# Nanobody mutations against ribosome hibernation promoting factor

A phenylalanine stands among charged residues on a helix of bacterial ribosome hibernation promoting factor, an aromatic ring with lysine, glutamate and arginine for neighbors. This protein, or possibly one domain of it, was the target for a nanobody (VHH) of 117 residues. All structures and changes in binding described here were computed, and none was checked by experiment.

Target sequence: MQMNITTRHYPDMTDALRAGVEDRLFKMERFFDRILEARVILTGEKHRHQAEITLHLPRGKRLSAKEVSTSMETAVDMAAKKIESQVKKFKEKRRDRKRVSVKI

Starting nanobody: QVQLAESGGGLVQPGGSLRLSCSASGGIDDIALLGWYRQAPGKQRELVASIYSDKPDYTNYADSVKGRFTISRDNVEKRVYLEMNNLKPEDTAVYYCNAIKPFKSYWGQGTQVTVSS

Predicted structure:
């Protein structure tokens, strides 16, 4: 999985925040190993922090989650939980479709 | 809270070797990243090497130490090691153990490494 972490108006990204983002992405890869690319955009304003996670999956599929909080860490945590739920649903839906095709 | 303790620093001649050890204690179950930083006098602290808990084969090294330094973990004792070979005078610094739990860094007090003839 390739990772691209970009900041917008958030010059104070720490090594701890970066490692926390990367750790969440590695955990997703462990349960779904077909993630091609993860793109993370961290946008800062005075009291409003936004984290957007986009995953590029095979066959052009995209999954995306965006969260806003008063802290960037919370925004990342919330966005990661949303995107993880979407990955789980995508994995289950793809498996169900494959089983139906084989029976026919 | 994580407490980190470094050992293995010292004085060594150019071309020599040292092995640094760091033990972690306290709330260590959710450590995402373990690593080593160093700071020479008058310079900024820099990453030397790091290793992920969930991808133990995924290591990062500073370009200046690639091929000479190796980071490793002891899964049983919650230790991280830095094997330093072919040491050079420019490797002289205080070496700090670092642990990152999601979104927070913890640091050891540092161990001095001096490479001098």

Residues were numbered sequentially along each chain, without an antibody numbering scheme. Each variant was built from and compared with the template, meaning the best design up to that point. The first template was the starting nanobody, which could not be placed on the target with confidence.

## Y52V and P102I

The Y52V/P102I variant was predicted to bind the target worse than the template. It replaced an aromatic residue in CDR2 with a small branched one and removed the backbone constraint of a proline in CDR3. Neither design had a reliable binding mode, so the loss could not be traced to a contact or to either mutation. Both mutations were discarded.

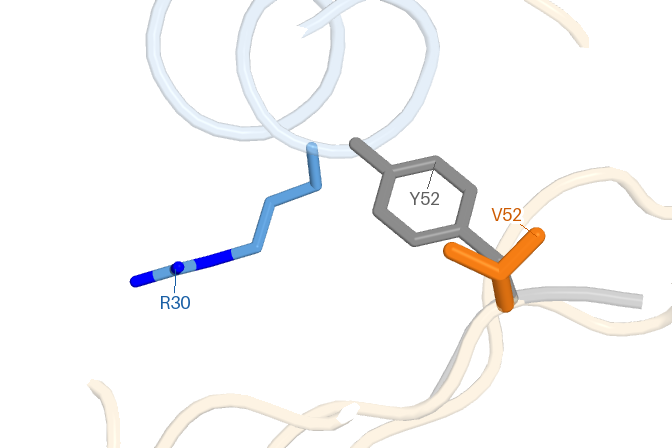
Y52V is shown near target Arg30, with the old binder laid onto the new pose, the old side chain in gray, the new one in orange and target residues in blue. In every panel, a dashed line is a polar contact in that particular model; the description keeps to bonds found in a majority of the models.

## P102E and F103R

What P102E and F103R produced together was weaker predicted binding. Two adjacent nonpolar residues in CDR3 became charged, and charged groups are generally costly to bury without a partner. The variant's placement remained uncertain, however, so no contact supported that explanation. The template was unchanged.

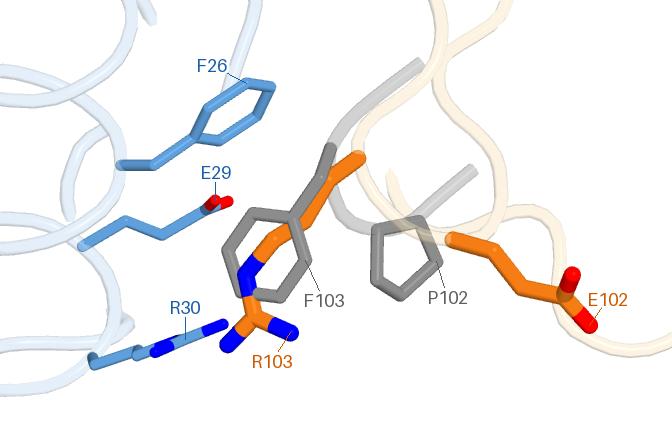
P102E and F103R are shown with target Phe26, Glu29 and Arg30, the old binder laid onto the new pose.

## K55Y and S105H

Summary for K55Y with S105H: a predicted setback. A lysine in CDR2 lost its positive charge in exchange for an aromatic ring, while a small serine in CDR3 became a bulkier histidine. With no trustworthy model of either complex, the cause remained unknown, and the pair was dropped.

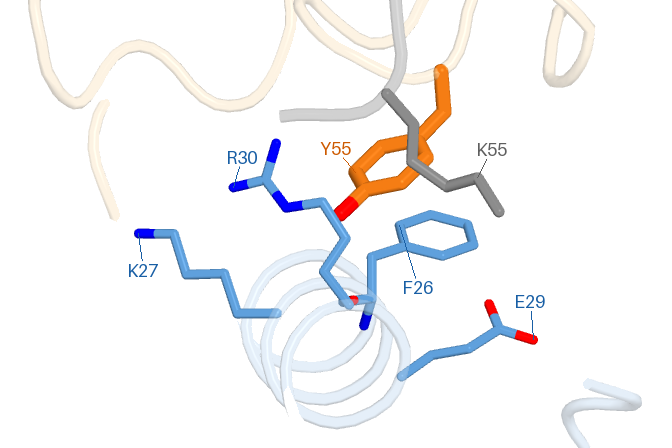
K55Y is shown with target Phe26, Lys27, Glu29 and Arg30.

## Y52I and D54E

The Y52I/D54E variant was expected to bind less well. Both mutations lay in CDR2, where one replaced a tyrosine with an aliphatic residue and the other lengthened an acidic side chain. No dependable interface emerged to show which mattered, and neither was kept.

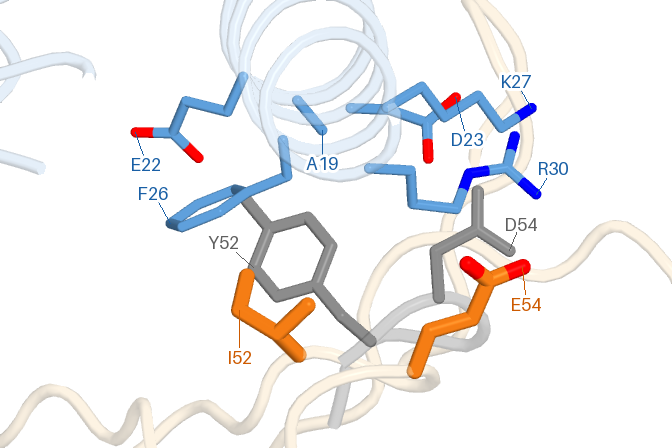
Y52I and D54E are shown with target Ala19, Glu22, Asp23, Phe26, Lys27 and Arg30.

## D54P

D54P left predicted binding essentially unaltered. Proline removed the negative charge from this CDR2 position and restricted the backbone, but the nanobody still had no well-defined position on the target. Removing the charge in this way was not enough to help, and the template stayed as it was.

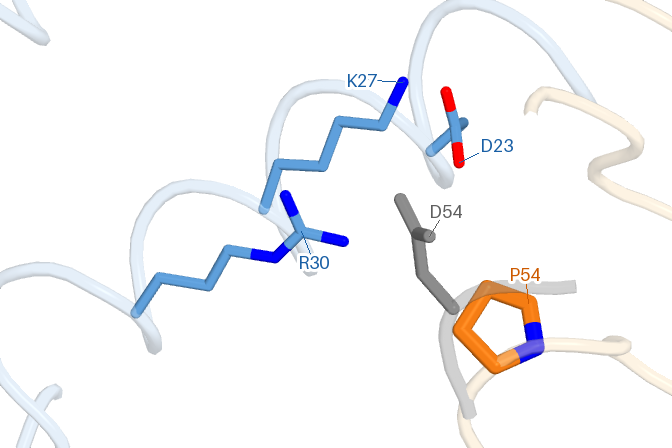
D54P is shown with target Asp23, Lys27 and Arg30.

## Y58R

Summary for Y58R: a neutral change in the prediction. A CDR2 tyrosine became a flexible, positively charged arginine. The modelled complex was too uncertain to assign contacts to either residue, and the mutation was not adopted.

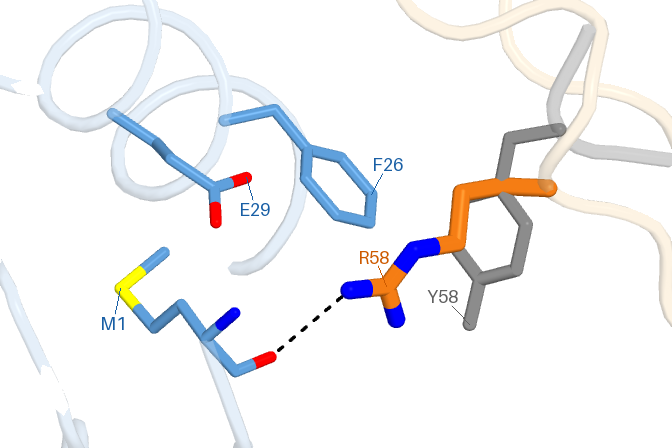
Y58R is shown with target Met1, Phe26 and Glu29.

## D54T and I100G

The D54T/I100G variant was computed to bind more weakly. Threonine put a small, neutral polar group in CDR2, while glycine removed a hydrophobic side chain from CDR3 and probably loosened that loop. The binding mode was again unresolved and the two effects could not be separated. Neither mutation was carried forward.

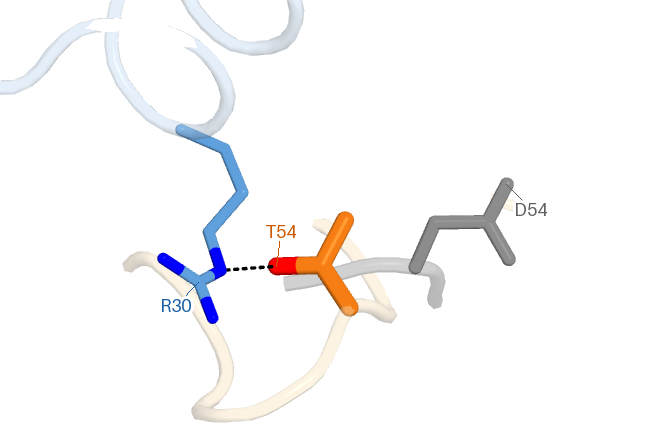
D54T is shown near target Arg30, with the old binder laid onto the new pose.

## F103L

What F103L produced was a drop in predicted binding. Leucine kept this CDR3 position hydrophobic but lacked the broad, flat ring of phenylalanine. Because the mutation was made alone, the result suggested that size or shape mattered here, although no reliable contacts were available to show why. The template retained Phe103.

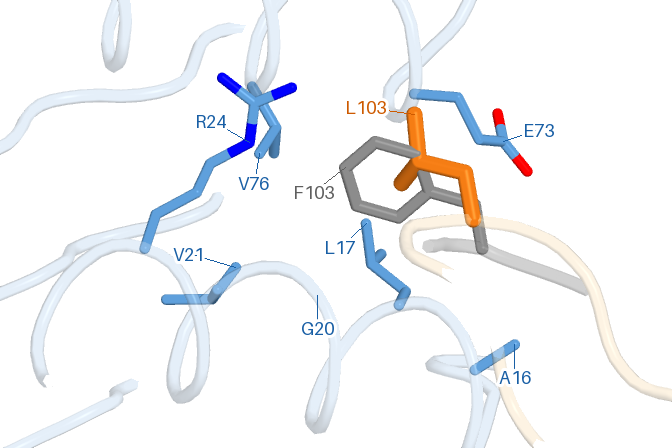
F103L is shown with target Ala16, Leu17, Gly20, Val21, Arg24, Glu73 and Val76.

## D54I

Summary for D54I: a predicted improvement. Whereas the template with Asp54 could not be placed reliably, the variant took up a defined position in which binder Ile54 lay against target Phe26, Lys27 and Arg30.

An aspartate might seem the natural partner for two basic residues. However, lysine and arginine have long hydrocarbon stems, and together with a phenylalanine ring these can form a nonpolar surface. Isoleucine plausibly suited that surface better than a carboxylate did. The earlier proline had brought no gain, so shape or backbone preference probably contributed along with the loss of charge. The D54I variant became the template.

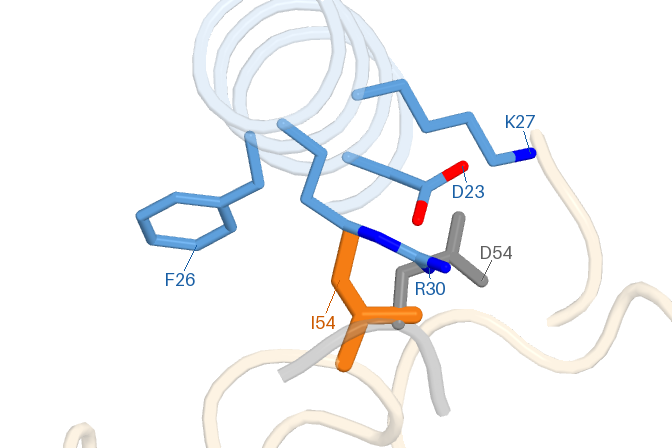
D54I is shown with target Asp23, Phe26, Lys27 and Arg30.

## S105A

The S105A variant was predicted to bind about as well as the template. Serine at this CDR3 position only grazed target Ala16, and alanine did the same, so the hydroxyl appeared to contribute little. Elsewhere, binder Tyr58 lost its contact with target Met3 without evident cost. The mutation was not retained.

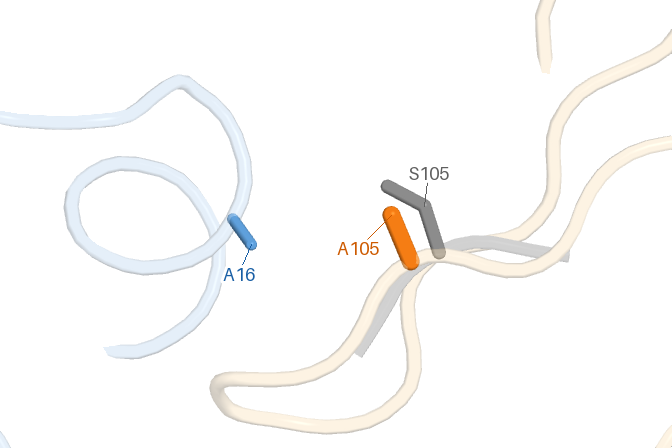
S105A is shown with target Ala16.

## D57S

What D57S produced was tighter predicted binding. Neither aspartate nor serine at this CDR2 position made a persistent contact with the target, so the contacts did not explain the gain. An indirect effect on loop shape or overall charge was possible but not demonstrated. Ser57 joined Ile54 in the template.

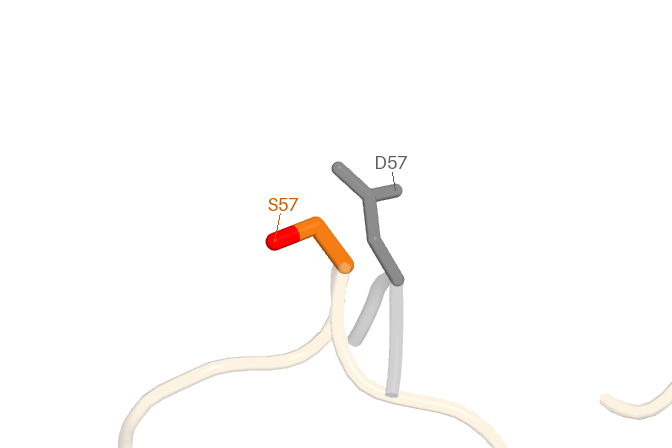
D57S is shown with no target residue close enough to be drawn.

## P102D and K104I

Summary for P102D with K104I: a large predicted improvement. The contacts of the mutated CDR3 residues themselves hardly changed. Position 102 had no lasting contact with the target as either proline or aspartate, and position 104 only brushed target Ala16 as either lysine or isoleucine.

The visible difference lay between them, where binder Phe103 gained packing against target Arg24. The new neighbors may have allowed the loop to present its ring more favorably, although the added contact need not have caused the gain. Neither mutation was tested alone, so the credit belonged to the pair. Both entered the template.

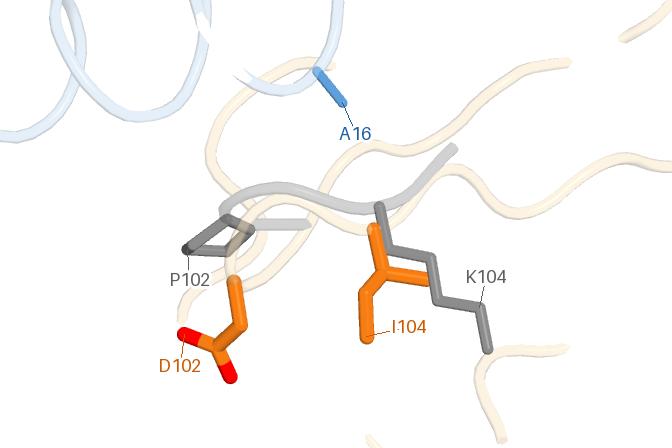
P102D and K104I are shown with target Ala16.

## Y52F and F103L

The Y52F/F103L variant was predicted to bind far worse. In the template, binder Tyr52 rested on target Ala19, Glu22 and Phe26 and formed a hydrogen bond to Glu22. Phenylalanine preserved that packing and also reached Asp23, but had no hydroxyl for the hydrogen bond.

In CDR3, Phe103 had covered target Leu17, Gly20, Arg24, Glu73 and Val76, whereas leucine touched only Gly20 and Glu73. With changes in both loops, this variant alone could not apportion the loss. It was rejected.

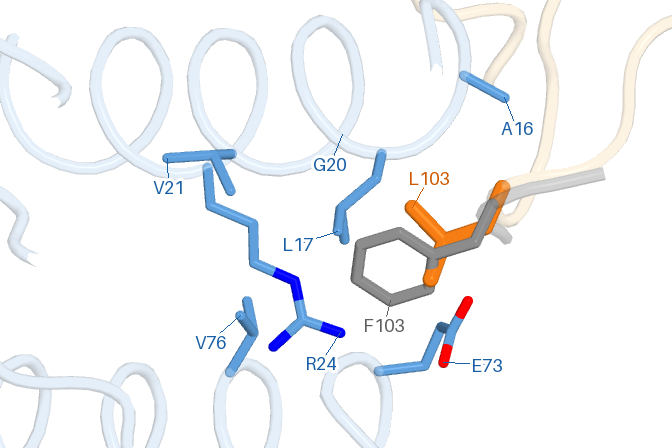
F103L is shown with target Ala16, Leu17, Gly20, Val21, Arg24, Glu73 and Val76.

## F103L on the four-mutation template

What F103L produced by itself was much weaker predicted binding. Binder Leu103 reached target Leu17, Gly20 and Glu73 but lost Arg24 and Val76. This mutation was therefore sufficient for a large loss without Y52F, and the direction agreed with its effect on the starting nanobody.

Because glycine has no side chain, target Gly20 leaves an open spot on its helix where a flat ring can lie close to the backbone. A branched leucine probably filled that space less well. Phe103 was kept.

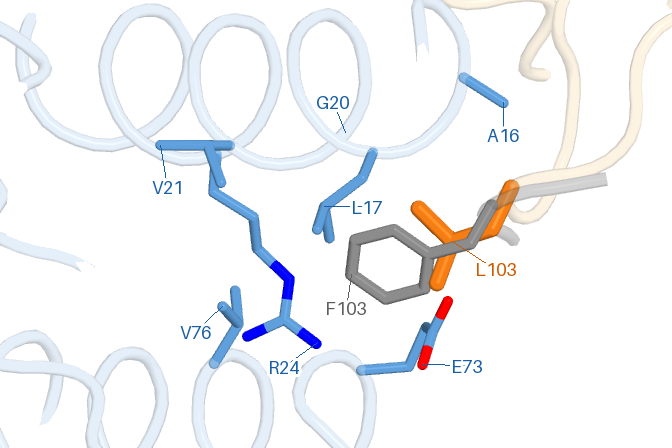
The lone F103L mutation is shown with target Ala16, Leu17, Gly20, Val21, Arg24, Glu73 and Val76.

## F103Y

Summary for F103Y: no appreciable change in predicted binding. Binder Tyr103 retained packing on target Leu17, Gly20 and Glu73, gave up Arg24 and Val76, and gained a contact and a hydrogen bond with Asp77.

Tyrosine thus lost the same partners as leucine had, yet without the penalty, so those lost contacts could not by themselves account for the leucine result. The aromatic ring may have been the essential feature, or the new hydrogen bond may have compensated. The template kept phenylalanine.

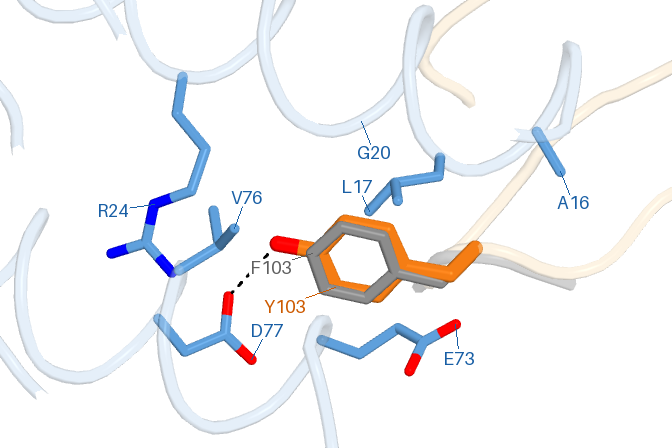
F103Y is shown with target Ala16, Leu17, Gly20, Arg24, Glu73, Val76 and Asp77.

## Y58R on the four-mutation template

The Y58R variant was expected to bind about equally well, as had been the case in the starting background. Binder Tyr58 had packed against target Met3, on a strand, and against Phe26. Arginine kept the Phe26 contact, lost Met3 and formed a salt bridge with Glu22. Salt bridges near solvent often yield little net benefit, and this one may simply have offset the lost packing. The mutation was not adopted.

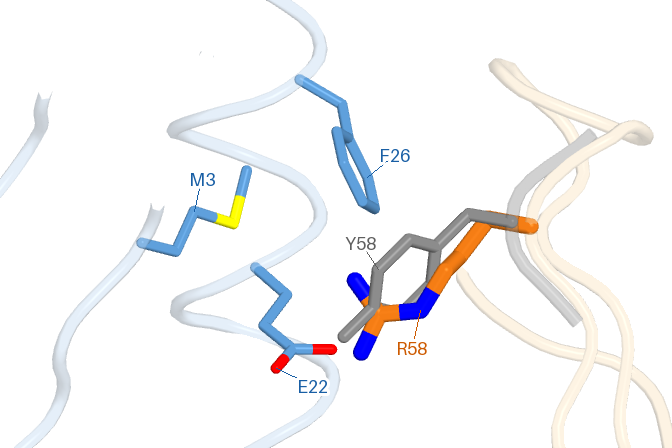
Y58R is shown with target Met3, Glu22 and Phe26.

## Y52L

Y52L left computed binding roughly where it was. Leucine still packed on target Glu22 and Phe26, but lost the contact with Ala19 and the hydrogen bond to Glu22. Meanwhile, binder Tyr58 left Met3, packed against Glu22 and formed its own hydrogen bond to it.

One tyrosine therefore appeared to cover for the other, which may explain the tolerance. The earlier valine and isoleucine at position 52 had been paired with other mutations in an uncertain complex and offered no clean comparison. Tyr52 remained in the template.

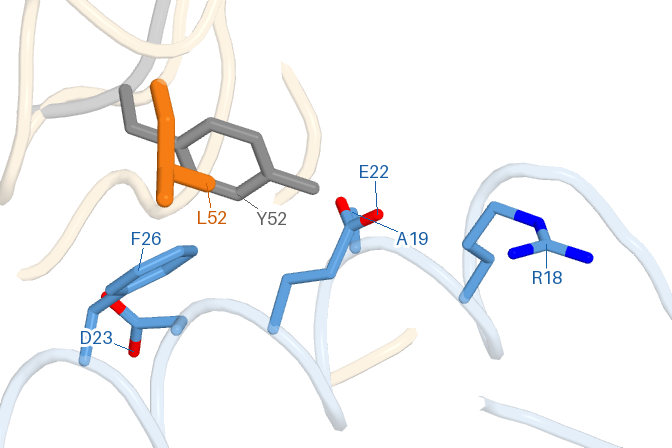
Y52L is shown with target Arg18, Ala19, Glu22, Asp23 and Phe26.

## I54A

Summary for I54A: a neutral change, as modelled. Alanine still touched target Phe26 but no longer reached Lys27 or Arg30. Packing against those two stems was thus apparently dispensable in this template. A plausible reading across position 54 was that a nonpolar residue beside Phe26 sufficed, provided it did not constrain the backbone as proline does. The template retained Ile54.

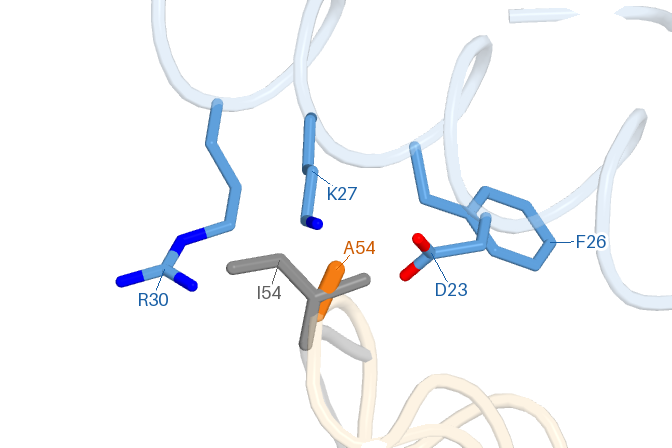
I54A is shown with target Asp23, Phe26, Lys27 and Arg30.

## The final design

The best design carried D54I, D57S, P102D and K104I. It was predicted to bind far better than the starting nanobody, and its interface was modelled with confidence.

Final sequence: QVQLAESGGGLVQPGGSLRLSCSASGGIDDIALLGWYRQAPGKQRELVASIYSIKPSYTNYADSVKGRFTISRDNVEKRVYLEMNNLKPEDTAVYYCNAIKDFISYWGQGTQVTVSS

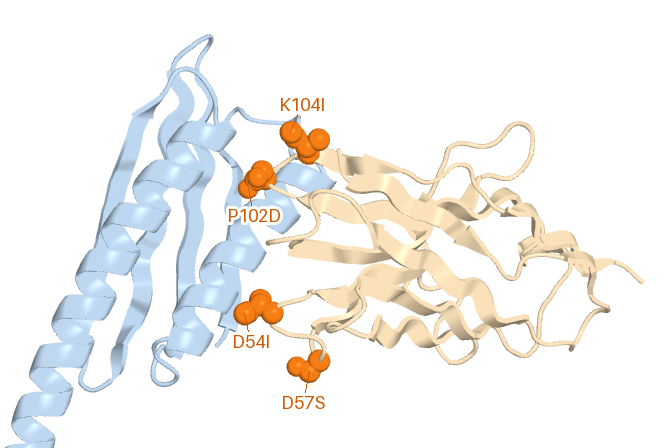
The whole final complex is shown with the target in pale blue, the binder in pale orange and the side chains that differ from the start as orange spheres.

## What the predictions favored on this target

The modelled interface ran along the target helix from Asp15 to Arg30 and had two main centers. At one, binder Phe103 covered target Gly20 and the surrounding Leu17, Arg24, Glu73 and Val76. The predictions favored an aromatic residue here, either phenylalanine or tyrosine, and favored flanking it with Asp102 and Ile104 as a pair.

At the other, binder Tyr52, Ile54, Lys55 and Tyr58 gathered around target Phe26. Position 54 suited a nonpolar side chain, with alanine serving about as well as isoleucine in the final template. Position 52 accepted leucine and position 58 accepted arginine, and in each case the binder kept a polar contact with target Glu22. Serine was preferred to aspartate at position 57 for reasons the contacts did not reveal.

Binder Lys55 also formed a salt bridge with target Glu29, and framework Tyr37 formed a hydrogen bond to Asp15. In CDR1, Ala32 lay against target Asp23 and Leu33 against Ala19, while Ile100 in CDR3 covered Asp15, Ala16 and Ala19. None of these binder residues was mutated alone, so their individual importance remained open.

The predictions argued most clearly against leucine at position 103, and also against aspartate at position 54, despite the basic target residues nearby. They gave no net reward for trading packing for a new salt bridge or hydrogen bond. Overall, they favored an aromatic ring over target Gly20 and nonpolar packing around target Phe26.